Interviewer: The target is a DUF4242 domain-containing protein from Pseudomonadota: MKKIFEIPVYNEEVREIVRAGRSHNTLEDSWADMHLIEIRAHTAGEAMEICRRKHPEKMGFVLGDAAESVA

The starting antibody Fv, with heavy (HC) and light (LC) chains each numbered sequentially, is: VH: QVQLQQSGPRLVRPSQTLSLTCAISGDSIKSRRSAWSWIRQSPSRGLEWLGRTLYFRKWIDDYAVSVKSRITVNPDTSRNQFTLQLNSVTPEDTALYYCARMNVIPSSSSEGEYYWGQGTLVTVSS VL: QSALTQPASVSGSPGQSITISCTGTSSDVGKGNYVSWYQQHPDKAPKVLLYEVSKRPSGVSSRFSGSKSGNTASLTISGLQAEDQADYHCSSAANGLYLVFGGGTKLTVL

Computed backbone of the complex, before any changes:
């Protein structure tokens, strides 16, 4: 049975640009702040894998740990 | 349910450090959904956001440009509280200071829980 | 950061609807959905009425509604009551991280 995990994510490159008073070329300024991303998965490890594919670290994304959401 | 209780001195002399404390009940300061903020209100400037701290693997701080050289917001997880330190105050720092819990991220799971403390009027004068 | 622009005052009679505007720029009100509204009675802390433009916290009357178009957000109070007499503030995220407030609007119920 799949569970819902919450993973905090922000983009360090966007954050640096926004703190300097500018905007990122392709990503919304809101990525400078933390987002709680919901991922349906069987385990926290699977949720992290899915989240990394959608938010690659090489593109500047920083991911926190997955935590099971309280329904 | 969440309650914020402020404490601290109401009179501070110019050039000193203003220090205020906000105690949290009904939530954890390490909540994944909350940012712990300081806002002040004066007749001349209205409401003014000063800064915040939040926990994401580490403590992340953001401060208003107007005060960022003088401000620190410090969490204290053992007491479930956070403090404002504003250095080198002048009479222009006289204001009603509020602590607040604010959402970190707007999302479908965000609750919009913006709760404010009772306010502390701080006067800066010699 | 520039303050958001609100009318200094508005007035209405019991039972009427009134609207308070909050105008910013494309880098705050016009960007995303991060507008909030607060009600403040004399000598009281502000109380949130709306967040994310139009969402109501639990316990806030459905008489309060919000919308946004371009760089202007609006708070509408329907079925105006004497207890609605208060100051109203808007806020918006600015440049994704920082928060900016409007100058406030005094609502008088006549």
């Amino acid at each position: 049975m799949k569970k819902i995990f919450e993973i905090p994510v922000y983009n360090e490159e966007v954050r640096e640009i926004v703190r300097a008073g500018r905007s990122h070329n392709t990503l919304e300024d809101s990525w400078a702040d933390m987002h709680l991303i919901e991922i349906r998965a069987h385990t926290a490890g699977e949720a992290m894998e899915i989240c990394r594919r959608k938010h690659p670290e090489k593109m500047g994304f920083v991911l926190g740990d997955a935590a099971e959401s309280v329904a | 349910q969440v309650q914020l209780q402020q404490s601290g001195p109401r009179l501070v002399r110019p050039s000193q450090t203003l220090s205020l404390t906000c105690a949290i009940s009904g939530d954890s300061i390490k909540s994944r959904r909350s940012a712990w903020s300081w806002i002040r209100q004066s007749p001349s400037r209205g409401l003014e956001w000063l800064g915040r701290t939040l926990y994401f693997r580490k403590w992340i701080d953001d401060y208003a440009v107007s005060v960022k050289s003088r401000i620190t917001v410090n969490p204290d997880t053992s007491r479930n509280q956070f403090t404002l330190q504003l250095n080198s105050v002048t009479p222009e720092d006289t204001a009603l200071y509020y602590c607040a819990r604010m959402n970190v991220i707007p999302s479908s799971s965000s609750e919009g829980e913006y709760y404010w403390g009772q306010g502390t009027l701080v006067t800066v004068s010699s | 950061q520039s303050a958001l622009t609100q009318p200094a005052s508005v007035s209405g009679s019991p039972g009427q609807s009134i609207t308070i505007s909050c105008t910013g720029t494309s880098s705050d009100v016009g960007k995303g959905n991060y507008v909030s509204w607060y009600q403040q009675h004399p000598d009281k802390a502000p109380k949130v009425l709306l967040y994310e433009v139009s969402k109501r916290p639990s316990g806030v009357s459905s008489r309060f509604s919000g919308s946004k178009s371009g760089n202007t957000a609006s708070l509408t109070i329907s079925g105006l009551q004497a207890e609605d007499q208060a100051d109203y503030h808007c806020s918006s995220a600015a440049n994704g991280l920082y928060l900016v407030f409007g100058g406030g609007t005094k609502l008088t119920v006549l």

Designer: Structures and outcomes alike are computed rather than measured, with each effect judged by comparing predicted interfaces.

Interviewer: LC N95 grazes target V18 and D29. Should I expect LC N95K to boost binding?

Designer: No, expect about the same, so the starting design remains the running best. Lysine also only brushes those residues, and LC K31 loses its packing against target D29.

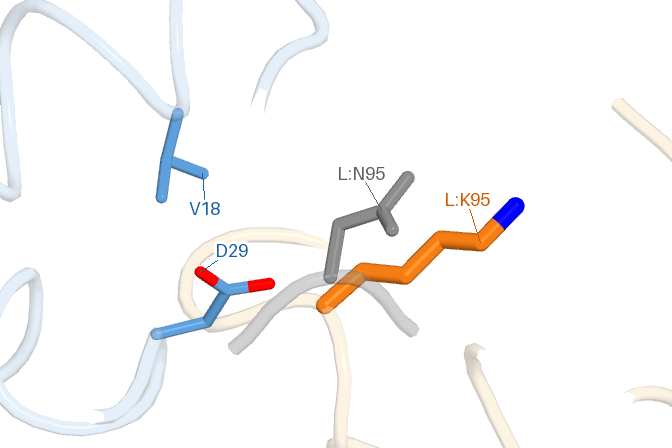
LC N95K near target V18 and D29, with the old side chain gray, the new one orange and target residues blue. Each close-up shows one of several predicted models, with close polar atoms joined by dashes; the text counts only contacts that most of the models share.

Interviewer: HC F56 lies against target P8, Y10, M34 and V62 through G64, while LC G96 skims target D29, S30 and D33. After HC F56M and LC G96S, is binding more or less avid?

Designer: Neither, by prediction, so both are dropped. Methionine covers the same patch, suggesting another hydrophobic side chain can serve. Serine hydrogen-bonds to the target S30 backbone without evident benefit.

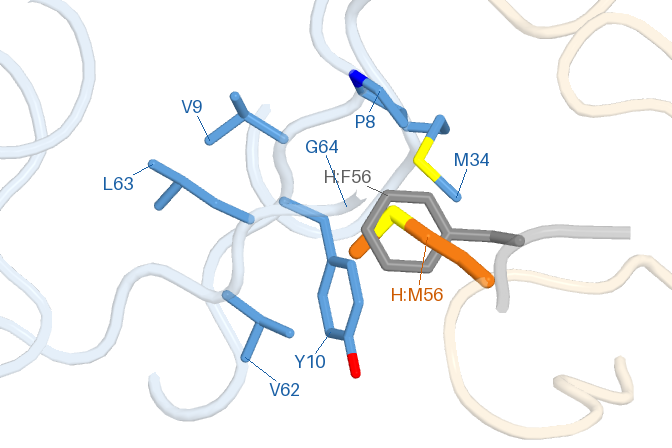
HC F56M with target P8, Y10, M34 and V62 through G64.

Interviewer: LC A93 has no steady target contact. Is binding preserved, improved or reduced following LC A93K?

Designer: Improved, in the model, making this the running best. Lysine forms a salt bridge with target D33, so the gain probably comes from reaching a charge that alanine leaves untouched.

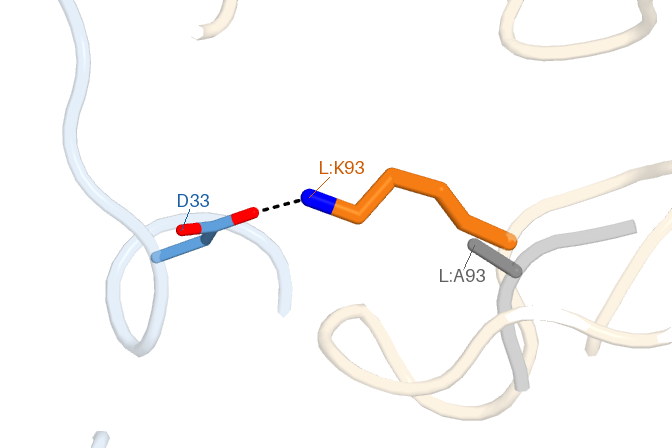
LC A93K with target D33.

Interviewer: HC I105 shares a backbone hydrogen bond with target L36. If HC I105F were the only difference, would binding remain the same?

Designer: Yes, roughly, as predicted, and isoleucine stays. Phenylalanine rests against target P8, H35 and L36, perhaps just compensating for the lost hydrogen bond.

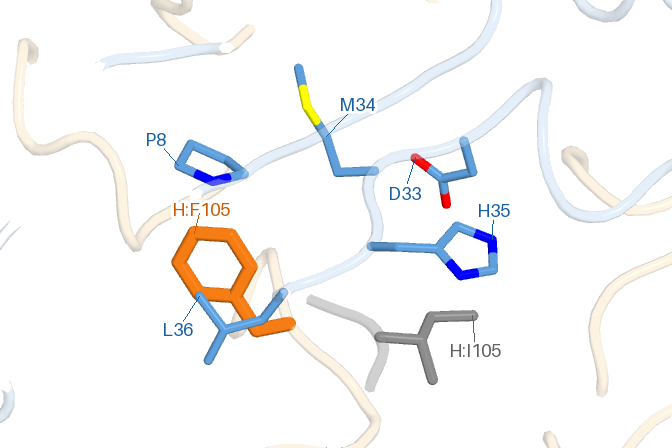
HC I105F with target P8, H35 and L36.

Interviewer: LC L97 nestles against target V18, A32 and D33. Which binds more tightly, LC L97K or the running best?

Designer: The running best, by a wide predicted margin. Lysine touches target V18 and hydrogen-bonds to its backbone but leaves A32 and D33, while LC Y34 loses target S30. A charged tip seems a poor substitute for leucine's compact, nonpolar fit.

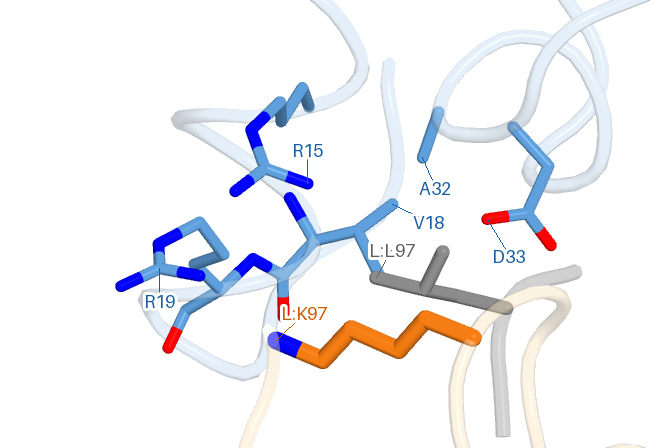
LC L97K with target V18, A32 and D33.

Interviewer: HC R52 forms a salt bridge with target D33 but sits near the like-charged target R15. Does HC R52Y favour or disfavour binding?

Designer: It strongly disfavours predicted binding, so arginine stays. The complex cannot be placed reliably, leaving the new contacts unknown. The salt bridge probably matters more than any repulsion relieved.

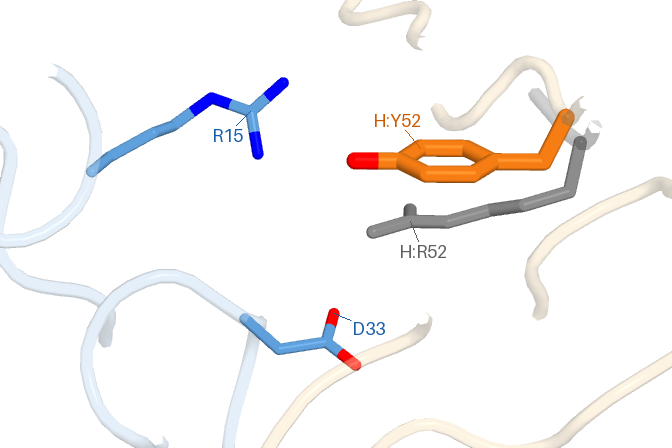
HC R52Y laid onto the earlier design's pose, with target R15 and D33.

Interviewer: HC R33 pairs with target E6, and LC K93 with target D33. Should I expect HC R33V with LC K93A to boost binding?

Designer: No, expect a decline, and neither is kept. Valine meets target M34 and L36, but both salt bridges disappear. Undoing the helpful lysine is a plausible cause, though valine's own effect is not isolated.

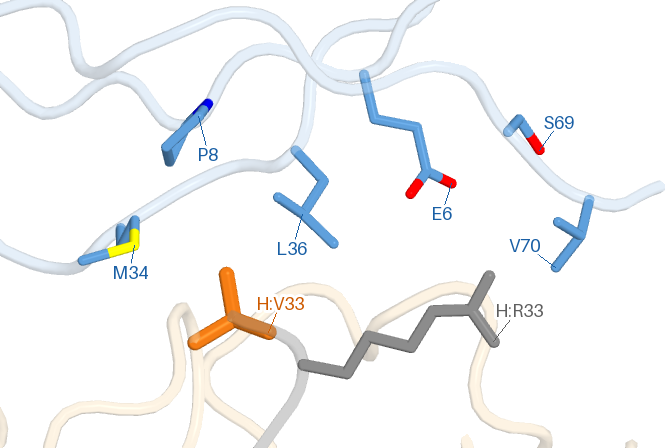
HC R33V with target E6, M34 and L36.

Interviewer: HC S108 hydrogen-bonds to target E38, and LC K31 pairs with target D29. After HC S108K and LC K31R, is binding more or less avid?

Designer: Apparently neither; modelled binding looks unchanged, and both are dropped. The new lysine forms a salt bridge with target E38, and arginine keeps the one with D29. These may simply be equivalent polar contacts.

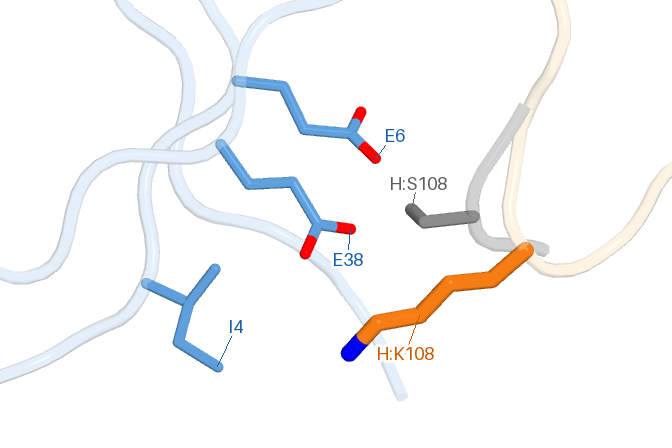
HC S108K with target I4, E6 and E38.

Interviewer: Returning to HC I105 and its backbone bond with target L36, is binding preserved, improved or reduced following HC I105Y?

Designer: Preserved, by prediction, so isoleucine remains. Tyrosine makes a backbone bond with target H35 instead. This position seems to tolerate aromatic rings without profiting from them.

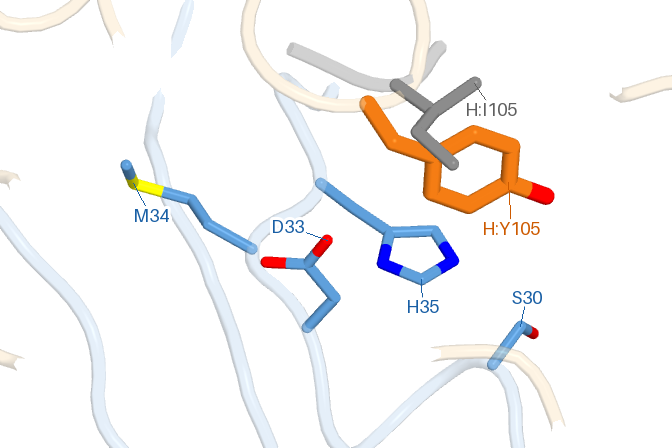
HC I105Y with target S30, D33, M34 and H35.

Interviewer: HC R33 has its salt bridge to target E6, while HC K58 scarcely reaches target Y10. With only HC R33F and HC K58R, would binding remain the same?

Designer: No, it is predicted to increase, and both join LC K93 in the running best. Phenylalanine settles against target P8, M34 and L36, while arginine lies near target R15. HC I105 gains packing with target L36 and LC K31 pairs with target E28, although HC F56 loses target L63 and LC Y34 loses target S30. Covering hydrophobic surface may explain the gain, but neither change is tested alone.

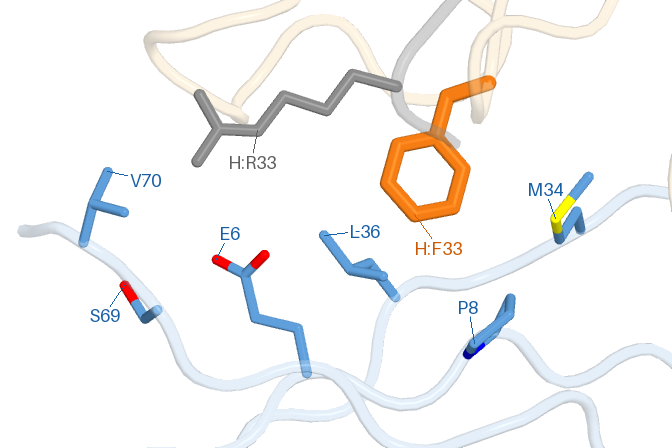
HC R33F with target E6, P8, M34 and L36.

Interviewer: HC A35 lacks a steady target contact, and LC L97 touches target V18, A32 and D33. Compare HC A35G plus LC L97F with the running best: which binds more tightly?

Designer: The running best, by far, in the model. Phenylalanine keeps target A32 and D33 but trades V18 for R15 and R19, and glycine makes no lasting contact. The ring may fit poorly, or glycine may loosen its loop.

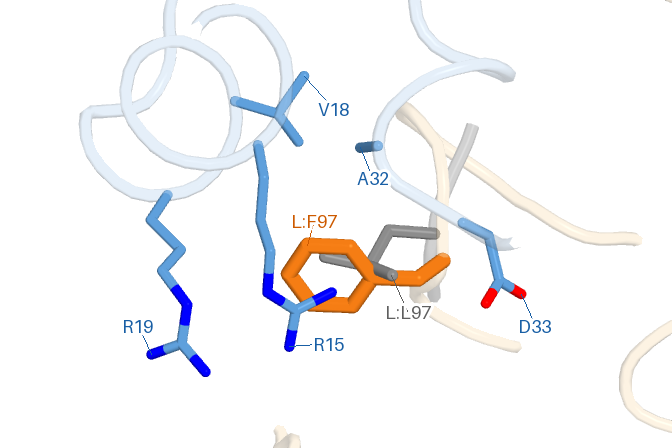
LC L97F with target R15, V18, R19, A32 and D33.

Interviewer: LC K31 now pairs with target E28, and LC L97 holds that same patch. Does LC K31G with LC L97R favour or disfavour binding?

Designer: It heavily disfavours computed binding, and both are discarded. No trustworthy arrangement emerges. Arginine may repeat lysine's trouble at LC 97, though the removed salt bridge could contribute.

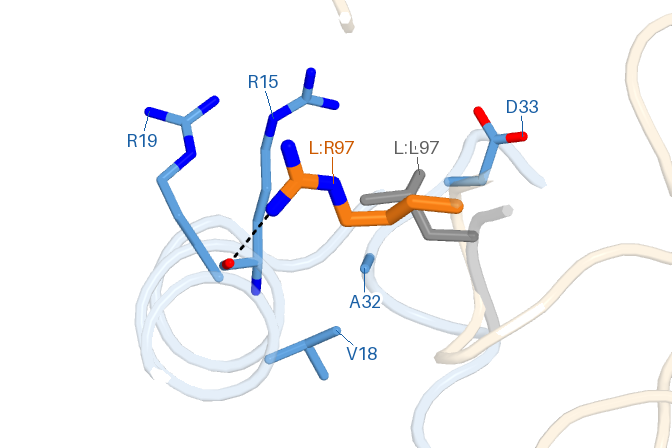
LC L97R with target V18, A32 and D33.

Interviewer: HC S34 makes no consistent target contact. Should I expect HC S34A to boost binding?

Designer: No, expect little difference, so serine stays. Alanine also fails to engage the target, which probably explains the indifference.

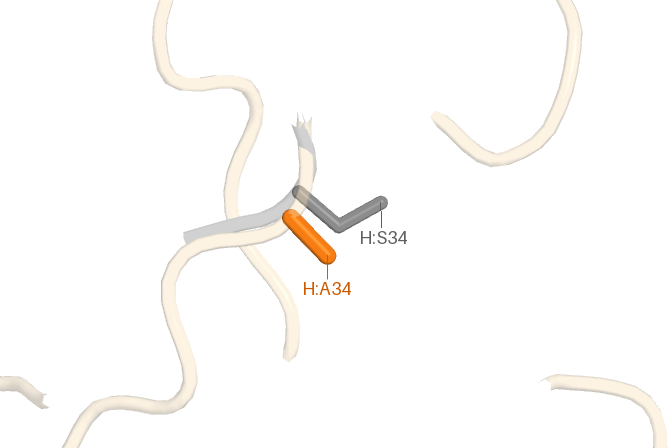
HC S34A, with no target residue close enough to draw.

Interviewer: HC F33 covers target P8, M34 and L36, and LC L97 covers target V18, A32 and D33. After HC F33E and LC L97R, is binding more or less avid?

Designer: Far less avid, the prediction suggests, so neither is kept. There is no dependable pose to inspect. Putting charges at two hydrophobic contacts is the likely problem, but their effects cannot be separated.

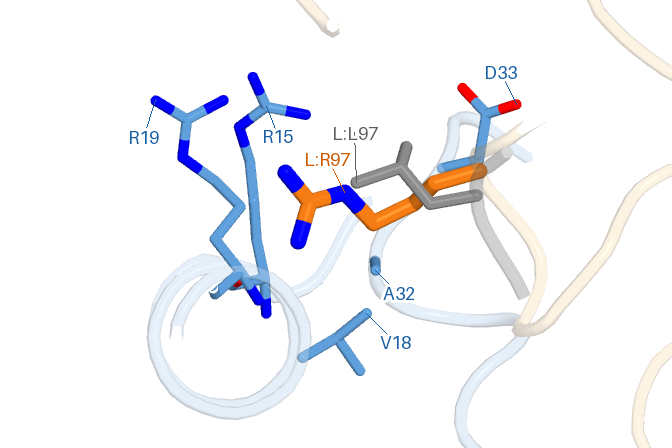
LC L97R laid onto the earlier design's pose, with target V18, A32 and D33.

Interviewer: HC F56 contacts target P8, Y10, M34 and G64, and HC I60 also leans on Y10. Is binding preserved, improved or reduced following HC F56H and HC I60R?

Designer: Reduced, in the model, so the running best stands. Histidine keeps much of the packing and hydrogen-bonds to the backbones of target V62 and G64. Arginine touches target Y10 and bonds to the A32 backbone, but presses against positive R15. HC R32 gains a bond to the target E6 backbone, while HC F33 loses target P8. Repulsion and lower hydrophobicity may outweigh the added hydrogen bonds.

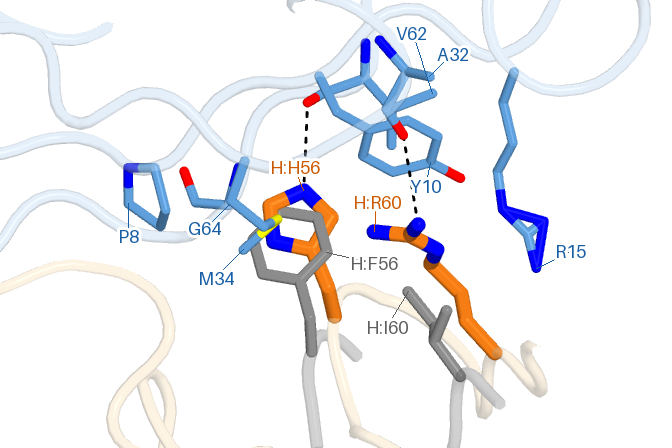
HC F56H and HC I60R with target Y10, R15, A32, V62 and G64.

Interviewer: HC E111 has no stable partner on the target. If HC E111K were the only difference, would binding remain the same?

Designer: No, predicted binding increases, and this becomes the running best. Lysine merely brushes target A71, but HC S108 now lies against target S69 and V70 and hydrogen-bonds to the V70 backbone. The benefit may be indirect, through loop positioning or a better charge match with this acidic target.

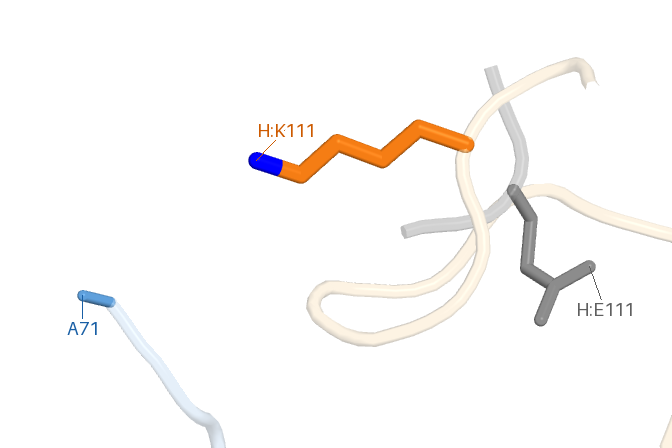
HC E111K with target A71.

Interviewer: LC K31 still pairs with target E28. Which binds more tightly, LC K31L or the running best?

Designer: Neither; they are modelled as about equivalent, and lysine stays. Leucine gives up the salt bridge and only grazes target D29, suggesting that bridge is dispensable.

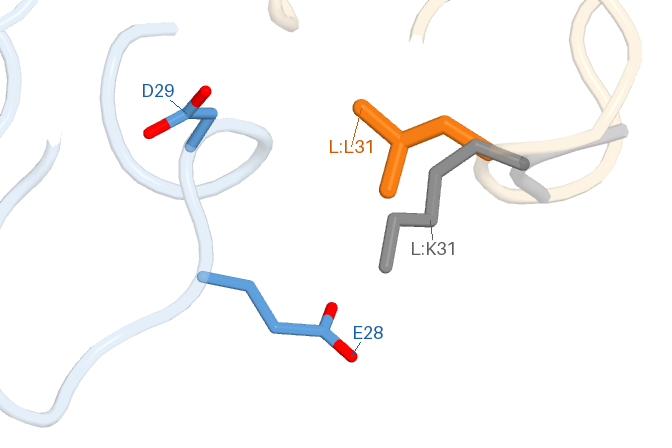
LC K31L with target E28 and D29.

Interviewer: Which design is best overall?

Designer: The one carrying LC A93K, HC R33F, HC K58R and HC E111K. It is predicted to bind far better than the start, with a confidently modelled interface: VH: QVQLQQSGPRLVRPSQTLSLTCAISGDSIKSRFSAWSWIRQSPSRGLEWLGRTLYFRRWIDDYAVSVKSRITVNPDTSRNQFTLQLNSVTPEDTALYYCARMNVIPSSSSKGEYYWGQGTLVTVSS VL: QSALTQPASVSGSPGQSITISCTGTSSDVGKGNYVSWYQQHPDKAPKVLLYEVSKRPSGVSSRFSGSKSGNTASLTISGLQAEDQADYHCSSKANGLYLVFGGGTKLTVL

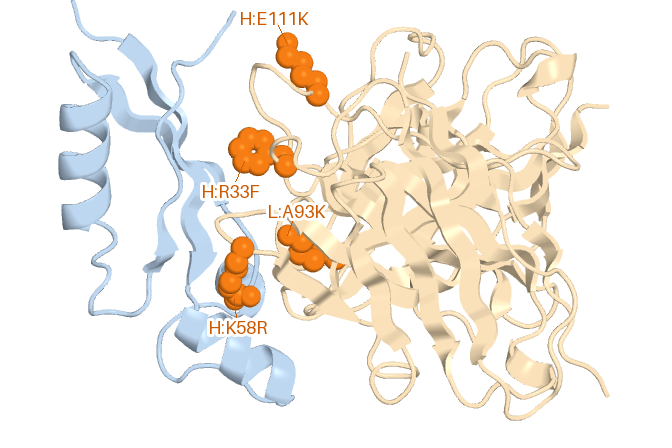
The whole final complex, with the target pale blue, the binder pale orange and side chains that differ from the start as orange spheres.

Interviewer: What does this target want from a binder?

Designer: The predictions favour hydrophobic cover over target P8, Y10, M34 and L36, supplied by HC F33 and F56 with HC I60, V104 and I105. Methionine appears acceptable at HC 56, as do aromatics at HC 105. They also favour leucine at LC 97, against target V18, A32 and D33: every design replacing it fares far worse, although only lysine is tested alone.

Around those patches, they favour matched charges. HC R52 and LC K93 pair with target D33, HC D62 with target R15 and R19, and, in the final design, HC R58 with target E12. Lysine is preferred to glutamate at HC 111, while LC 31 seems permissive.

They argue against giving up the D33 salt bridges or putting charged or polar side chains in place of the hydrophobic contacts. An extra hydrogen bond or salt bridge does not by itself ensure better predicted binding.